# Substitutions in a nanobody against a Dyella protein

The surface this nanobody covers is made mostly of β-strands, rich in valine, isoleucine, alanine and glycine, with polar side chains around the margins. It belongs to a carboxypeptidase-like regulatory domain-containing protein from an unclassified Dyella, and the sequence shown may be just one domain. All structures and changes in binding described here are computed, not measured.

Target: MKSLLLIAAAVLLTTPAMAGESTGYIYGYADPSAQIVVVNEDTSAVIGVVAKPDGTYRADDLAPGHYAITEAGEHHAQRHLSVNAGKGSNVDLAGHKG

Starting nanobody: QVQLQESGGGTVQPGGSLKLSCSAAPESISSIFLMGWFRQAPGQEREFVAGIFSVIDLTYYADSVKGRFTISRDNAMNAVYLQMNSVKAEDTAVYYCAAKPWGEKGTLTEGYHYWGQGTQVTVSS

Backbone model:
């Protein structure tokens, strides 16, 4: 009984999270309902996403690589980051001005 | 549904300039994610020339036109432009305006959904 619990705990501790293993995501806060442009600098892949009215946003299913992310509107600077497989990258865009 | 109409094509001397226009209807270009210009010479595949995002001031160019061509937009006029300067014989082609709506996947050069009918540019002395 105790050995079964140890085996289950070891399996949970040693099993990597497999969801999204080939892709990552970007998330954070932007201005409410803001339009956001995401560009993969390595492949030229592009995606547009829209923040929710509460300002939260998420760009899913991103191949690992180097990304540029920009909130639409005046004086918003482009931000740069790496995306890693199976991981989220936090970028807060709200109130960031170039 | 968006319909794209190119205009401004014609004959131009080497080293000269020409400006192409693309109008969009009935939808505003502000509701489109990415606009682009492509070109196709006889016997060649269609190639990307330039692209511009509808909501940010970011443009992209094929290496063959960098420094000579400028893409721009006027959201109030619902138009996208291609200013062609220092033109060369190799720029002779049919030029197409193309659009990628929000929510569609693709790259800066691929996955454009809407296409115009094209306008001919001929560079000749």

Residues are numbered sequentially along each chain, without an antibody numbering scheme. The nanobody's binding loops are CDR1, CDR2 and CDR3, and all substitutions are in the nanobody. Each candidate is built from and compared with the reference, the best design so far, which is initially the starting sequence.

## F53Y/I56V

Problem: In CDR2, F53 rests on target V37, V39 and V46, and I56 on target V37, T70 and A72. True or false: F53Y/I56V is predicted to outperform the reference in binding.

Solution: False, it is predicted to underperform badly, and no reliable pose emerges. Tyrosine may push a hydroxyl into a nonpolar patch, while valine may be too short to cover it. Either could be responsible.

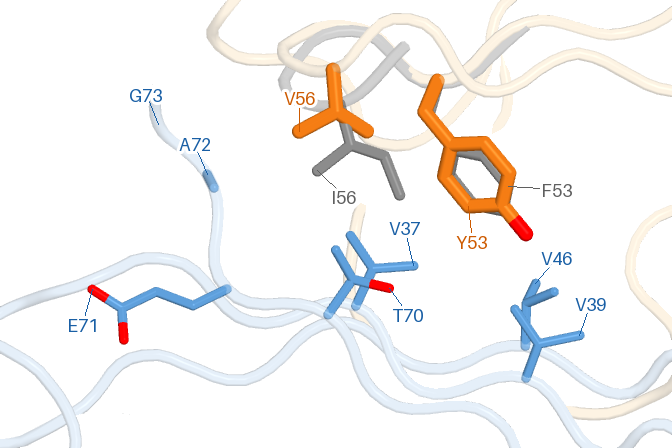
F53Y/I56V is laid onto the reference pose near target V37, V39, V46, T70 and A72, with old side chains gray, new ones orange and target residues blue. Each close-up shows one of several predicted models, with close polar atoms joined by dashes; only those that persist from model to model count as bonds in the text.

## T107V

Problem: T107 in CDR3 lies against target S44 and A45. Rate T107V as positive, negative or null for predicted affinity.

Solution: Negative, most likely. V107 only grazes target T43, S44 and A45. Nanobody K105 gains contact with target I47, but nanobody K100 leaves target V46. Valine swaps threonine's hydroxyl for a methyl, which probably suits this polar margin less well.

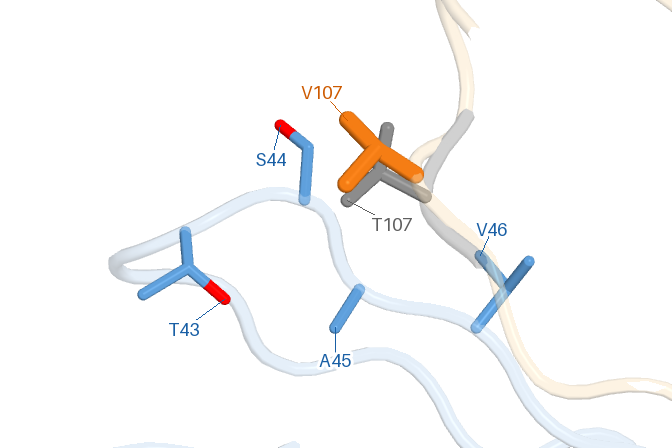
T107V is shown with target T43, S44, A45 and V46.

## I56G/W102F

Problem: I56 covers target V37, T70 and A72, while W102 in CDR3 lies over target Q35, G48 and V49. Is I56G/W102F an upgrade for predicted binding?

Solution: No, it is a large predicted downgrade, with no dependable placement on the target. Glycine removes a side chain and phenylalanine offers a smaller ring, so both plausibly cost nonpolar contact, in unknown shares.

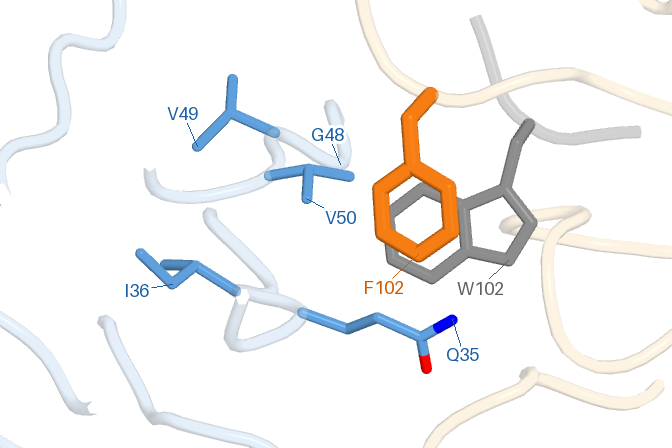
W102F is shown with target Q35, I36, G48, V49 and V50.

## V55Y/K100R

Problem: V55 in CDR2 touches target A72, and K100 in CDR3 leans on target V46. True or false: V55Y/K100R is expected to bind better than the reference.

Solution: False, it is expected to do far worse, and its pose is uncertain. Tyrosine may be too bulky for valine's place, or arginine's broad charged tip may fit poorly beside target V46.

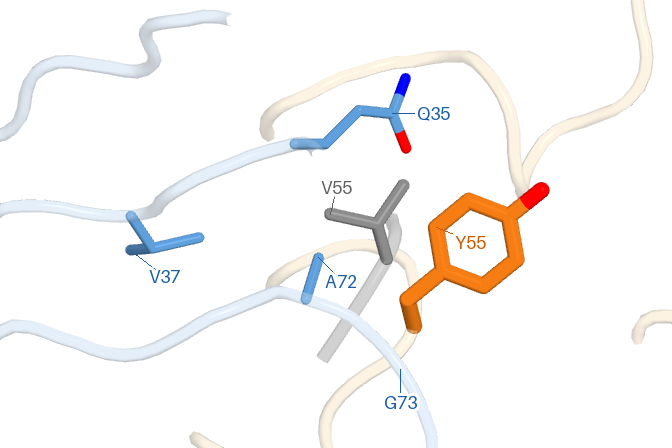
V55Y is shown with target Q35, V37, A72 and G73.

## Y60R/L108V

Problem: Y60 in CDR2 brushes target V39. L108 in CDR3 nestles against target S44 and V46, and its backbone hydrogen-bonds to that of S44. Is Y60R/L108V positive, negative or null for predicted affinity?

Solution: Strongly negative, most likely. R60 hydrogen-bonds to target S44, but V108 keeps only its contact with target V46. Nanobody W102 gains target I36, while nanobody I56, K100 and T107 lose target T70, V46 and S44, respectively. Valine may be too short to anchor the loop, or arginine may displace it.

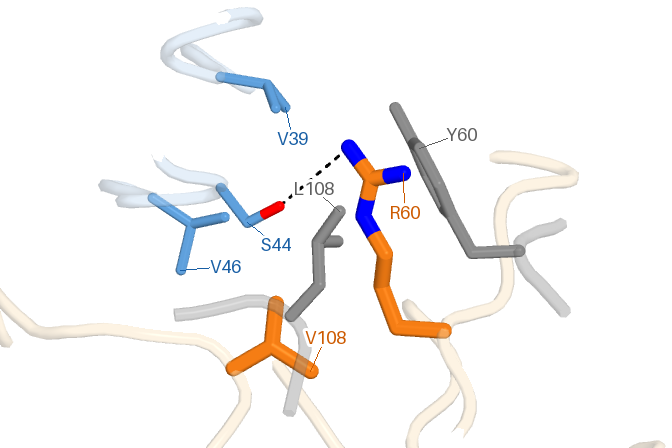
Y60R/L108V is shown with target V39, S44 and V46.

## P101V/L108I

Problem: P101 in CDR3 has no lasting target contact, while L108 meets target S44 and V46. Is P101V/L108I a predicted upgrade over the reference?

Solution: Yes, it is a predicted upgrade and becomes the reference. V101 likewise makes no lasting contact, and I108 keeps leucine's packing and backbone bond, so the contacts do not explain the gain. Both new residues are β-branched, meaning forked next to the backbone, and may favor an extended loop shape.

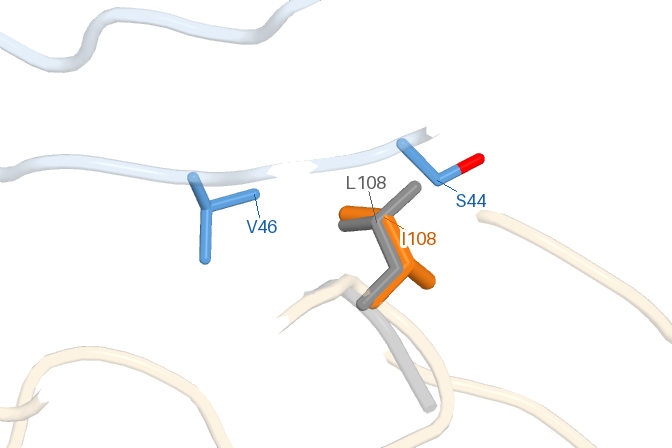
L108I is shown with target S44 and V46.

## K100I/T107S

Problem: K100 leans on target V46, and T107 on target S44 and A45. True or false: K100I/T107S should outperform the reference in modelled binding.

Solution: True, it comes out ahead in the prediction, and both substitutions carry forward. I100 only skims target V46, while S107 hydrogen-bonds to the backbone of target S44. Nanobody W102 reaches target V50, nanobody G103 forms a backbone bond with target G48, and nanobody K105 bonds to the backbone of target D61. CDR3 seems to settle more closely along the strand, though neither substitution can take sole credit.

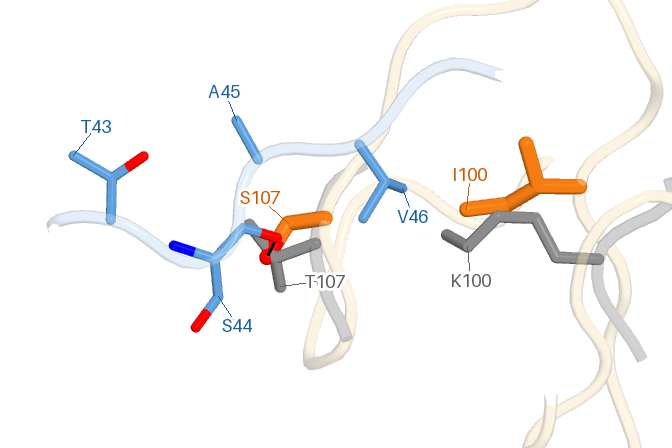
K100I/T107S is shown with target T43, S44, A45 and V46.

## E104R

Problem: E104 in CDR3 makes only glancing contact with target V46 and I47. Rate E104R as positive, negative or null for computed affinity.

Solution: Positive, most likely, and this candidate becomes the reference. R104 is just as loosely engaged, and nanobody W102 loses target V50, so the contacts offer no explanation. A positive charge might suit a site bordered by target D60 and D61, but no salt bridge appears.

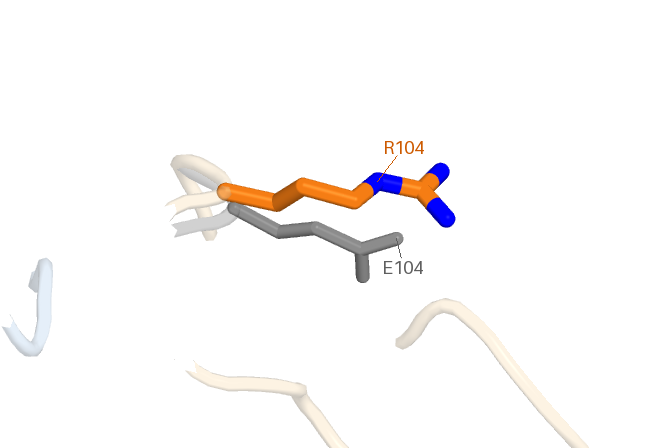
E104R is shown with no target residue close enough to draw.

## V55I

Problem: V55 now sits against target Q35 and A72. Is V55I an upgrade for predicted binding?

Solution: No, it is a steep predicted downgrade. I55 keeps those partners and adds target V37, but nanobody F53 loses target V39 and nanobody I56 loses target T70. The extra carbon probably wedges its neighbors away, which would also fit the earlier result with tyrosine.

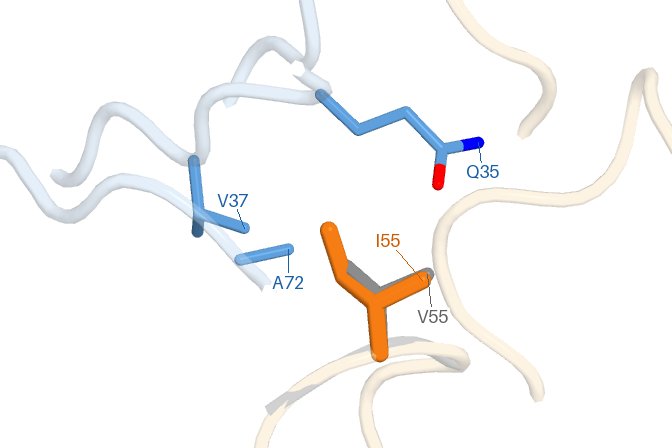
V55I is shown with target Q35, V37 and A72.

## I56Q

Problem: I56 fits against target V37, T70 and A72. True or false: I56Q is predicted to bind better than the reference.

Solution: False, it is predicted to fall far behind. The pose shifts, and Q56 only brushes target V37 and the stretch from T70 to G73. Nanobody W102 regains target V50, but nanobody S107 loses its bond to target S44. Along with the valine and glycine candidates, this suggests a need for isoleucine's nonpolar bulk.

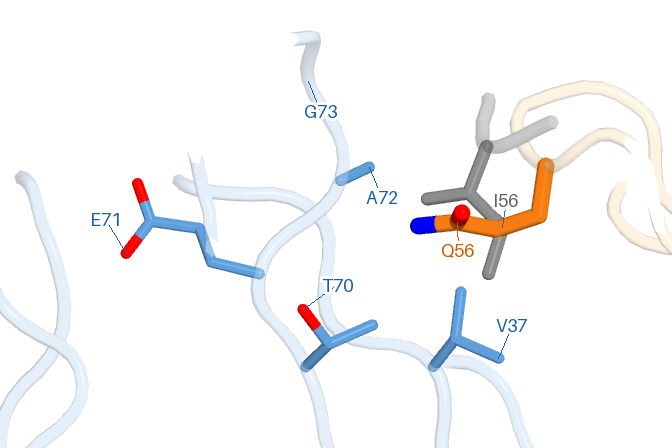
I56Q is shown with target V37, T70, E71, A72 and G73.

## G106D/S107K

Problem: In CDR3, G106 pairs backbone to backbone with target V46, and S107 bonds to the backbone of target S44. Rate G106D/S107K as positive, negative or null for predicted affinity.

Solution: Very negative, most likely, with no trustworthy pose. Aspartate may crowd the closely paired backbones and bring charge near target D60 and D61, while lysine may be too long to replace serine's bond. Their effects cannot be separated.

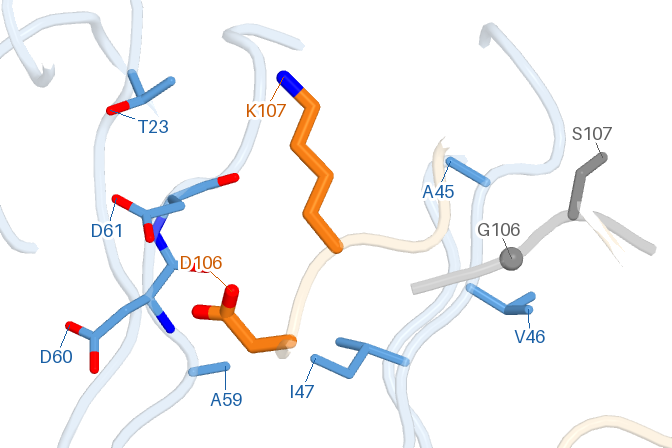
G106D/S107K is laid onto the reference pose near target A45, V46, I47, D60 and D61.

## I108F

Problem: I108 contacts target S44 and V46 and shares a backbone bond with S44. Is I108F a predicted upgrade?

Solution: No, it is a large predicted downgrade, although F108 preserves those interactions. Nanobody K105 trades packing on target D61 for target I47, nanobody V55 leaves target Q35, and nanobody S107 loses its bond to target S44. The ring may be too large to fit without disturbing the rest of the interface.

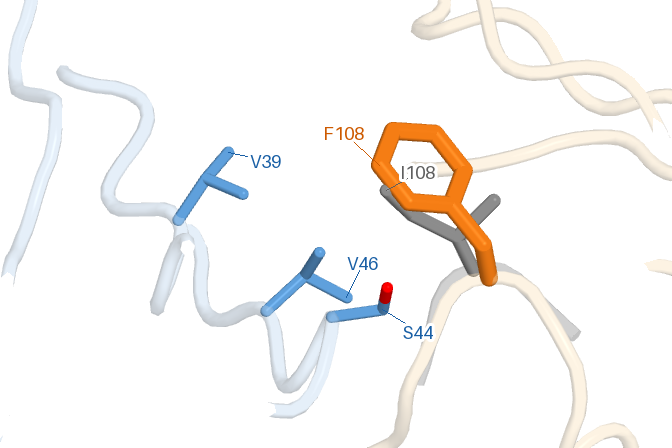
I108F is shown with target V39, S44 and V46.

## I100R/S107T

Problem: I100 skims target V46, and S107 bonds to the backbone of target S44. True or false: I100R/S107T is expected to outperform the reference.

Solution: False, its expected binding is much poorer. R100 also skims target V46, T107 touches target S44 without the hydrogen bond, and nanobody K105 loses its bond to target D61. This echoes K100I/T107S in reverse: a positive charge at 100, a branched residue at 107, or both may unsettle CDR3.

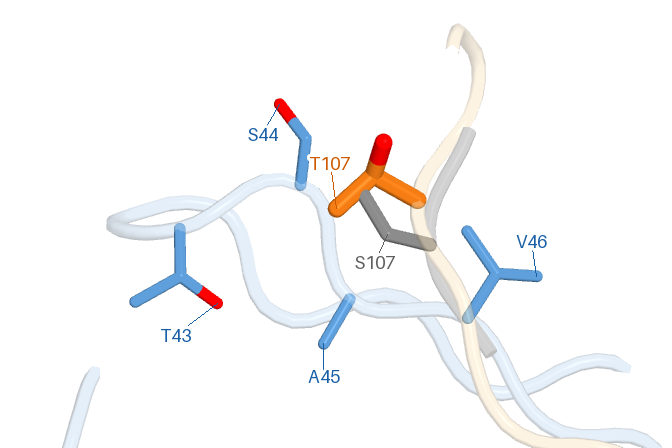
S107T is shown with target T43, S44, A45 and V46.

## F33S

Problem: F33 in CDR1 spans target V37, V46, I47 and G48. Rate F33S as positive, negative or null for predicted affinity.

Solution: Strongly negative, most likely, and the nanobody finds no convincing pose. Small, polar serine presumably leaves a gap where the ring covered the nonpolar center of the site.

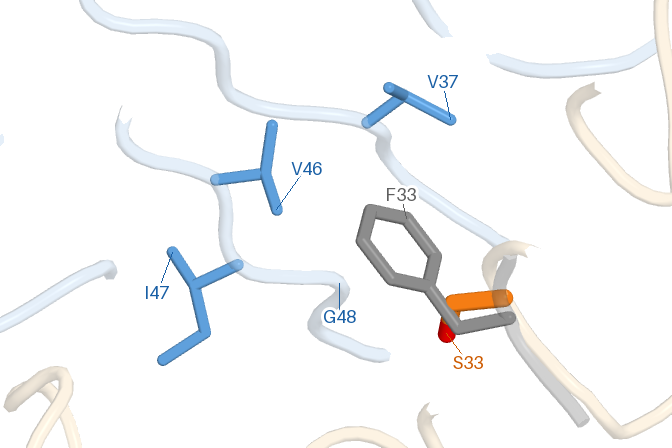
F33S is laid onto the reference pose near target V37, V46, I47 and G48.

## G106P

Problem: The backbone of G106 hydrogen-bonds to that of target V46. Is G106P an upgrade for modelled binding?

Solution: No, it is a severe modelled downgrade, without a well-defined pose. Proline has no backbone NH to donate and restricts the chain's shape. Like aspartate, it probably disrupts a close strand pairing that glycine allows.

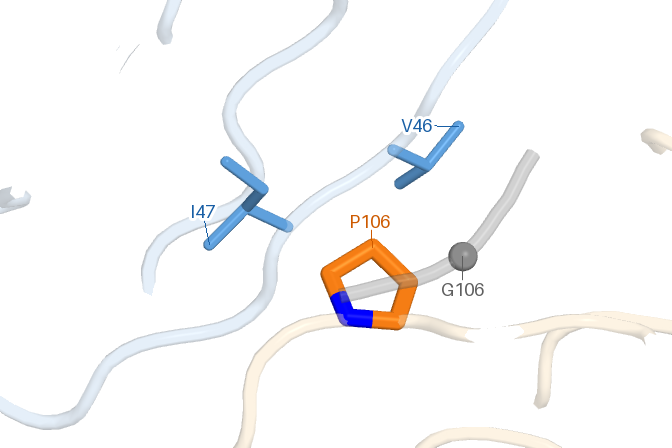
G106P is shown with target V46 and I47.

## S28L/G111D

Problem: Neither S28 in CDR1 nor G111 in CDR3 touches the target consistently. True or false: S28L/G111D is predicted to outperform the reference.

Solution: False, the two roughly tie in the prediction, so the reference stays. Neither new residue engages the target, which probably explains the indifference. Nanobody S107 loses its bond to target S44, suggesting that this bond alone is not decisive.

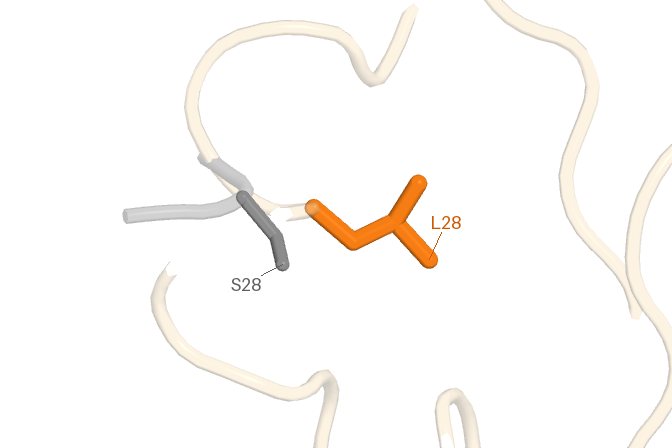
S28L is shown with no target residue close enough to draw.

## The resulting design

The best design carries K100I/P101V/E104R/T107S/L108I, all in CDR3. Its predicted binding is far better than that of the starting nanobody, and its interface is modelled with confidence.

Final nanobody: QVQLQESGGGTVQPGGSLKLSCSAAPESISSIFLMGWFRQAPGQEREFVAGIFSVIDLTYYADSVKGRFTISRDNAMNAVYLQMNSVKAEDTAVYYCAAIVWGRKGSITEGYHYWGQGTQVTVSS

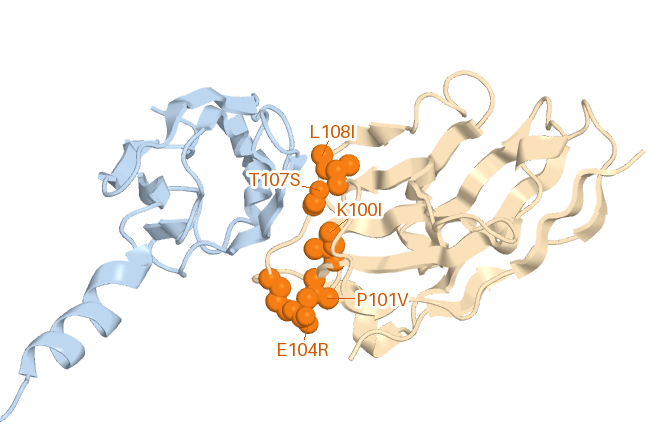
The whole final complex shows the target in pale blue, the nanobody in pale orange and side chains that differ from the start as orange spheres.

## What this target wants from a binder

The predictions favor close nonpolar packing over the strands: nanobody F33 and F53 around target V37 and V46, W102 over target Q35, G48 and V49, and I56 against target V37, T70 and A72. Beside them, nanobody position 55 appears to need something as compact as valine.

They also favor a CDR3 that pairs with the target's backbone, with nanobody G103, G106 and I108 bonding to target G48, V46 and S44, and nanobody K105 reaching target D61. Glycine suits position 106, a small polar residue suits 107, and a medium aliphatic one suits 108. I100 and V101 are favored only as parts of paired substitutions, whereas R104 helps on its own despite little direct contact.

The predictions argue against small or polar replacements at nanobody positions 33 and 56, extra bulk at 55 and 108, valine at 107 and proline at 106. A new contact is a poor bargain when its neighbors lose theirs.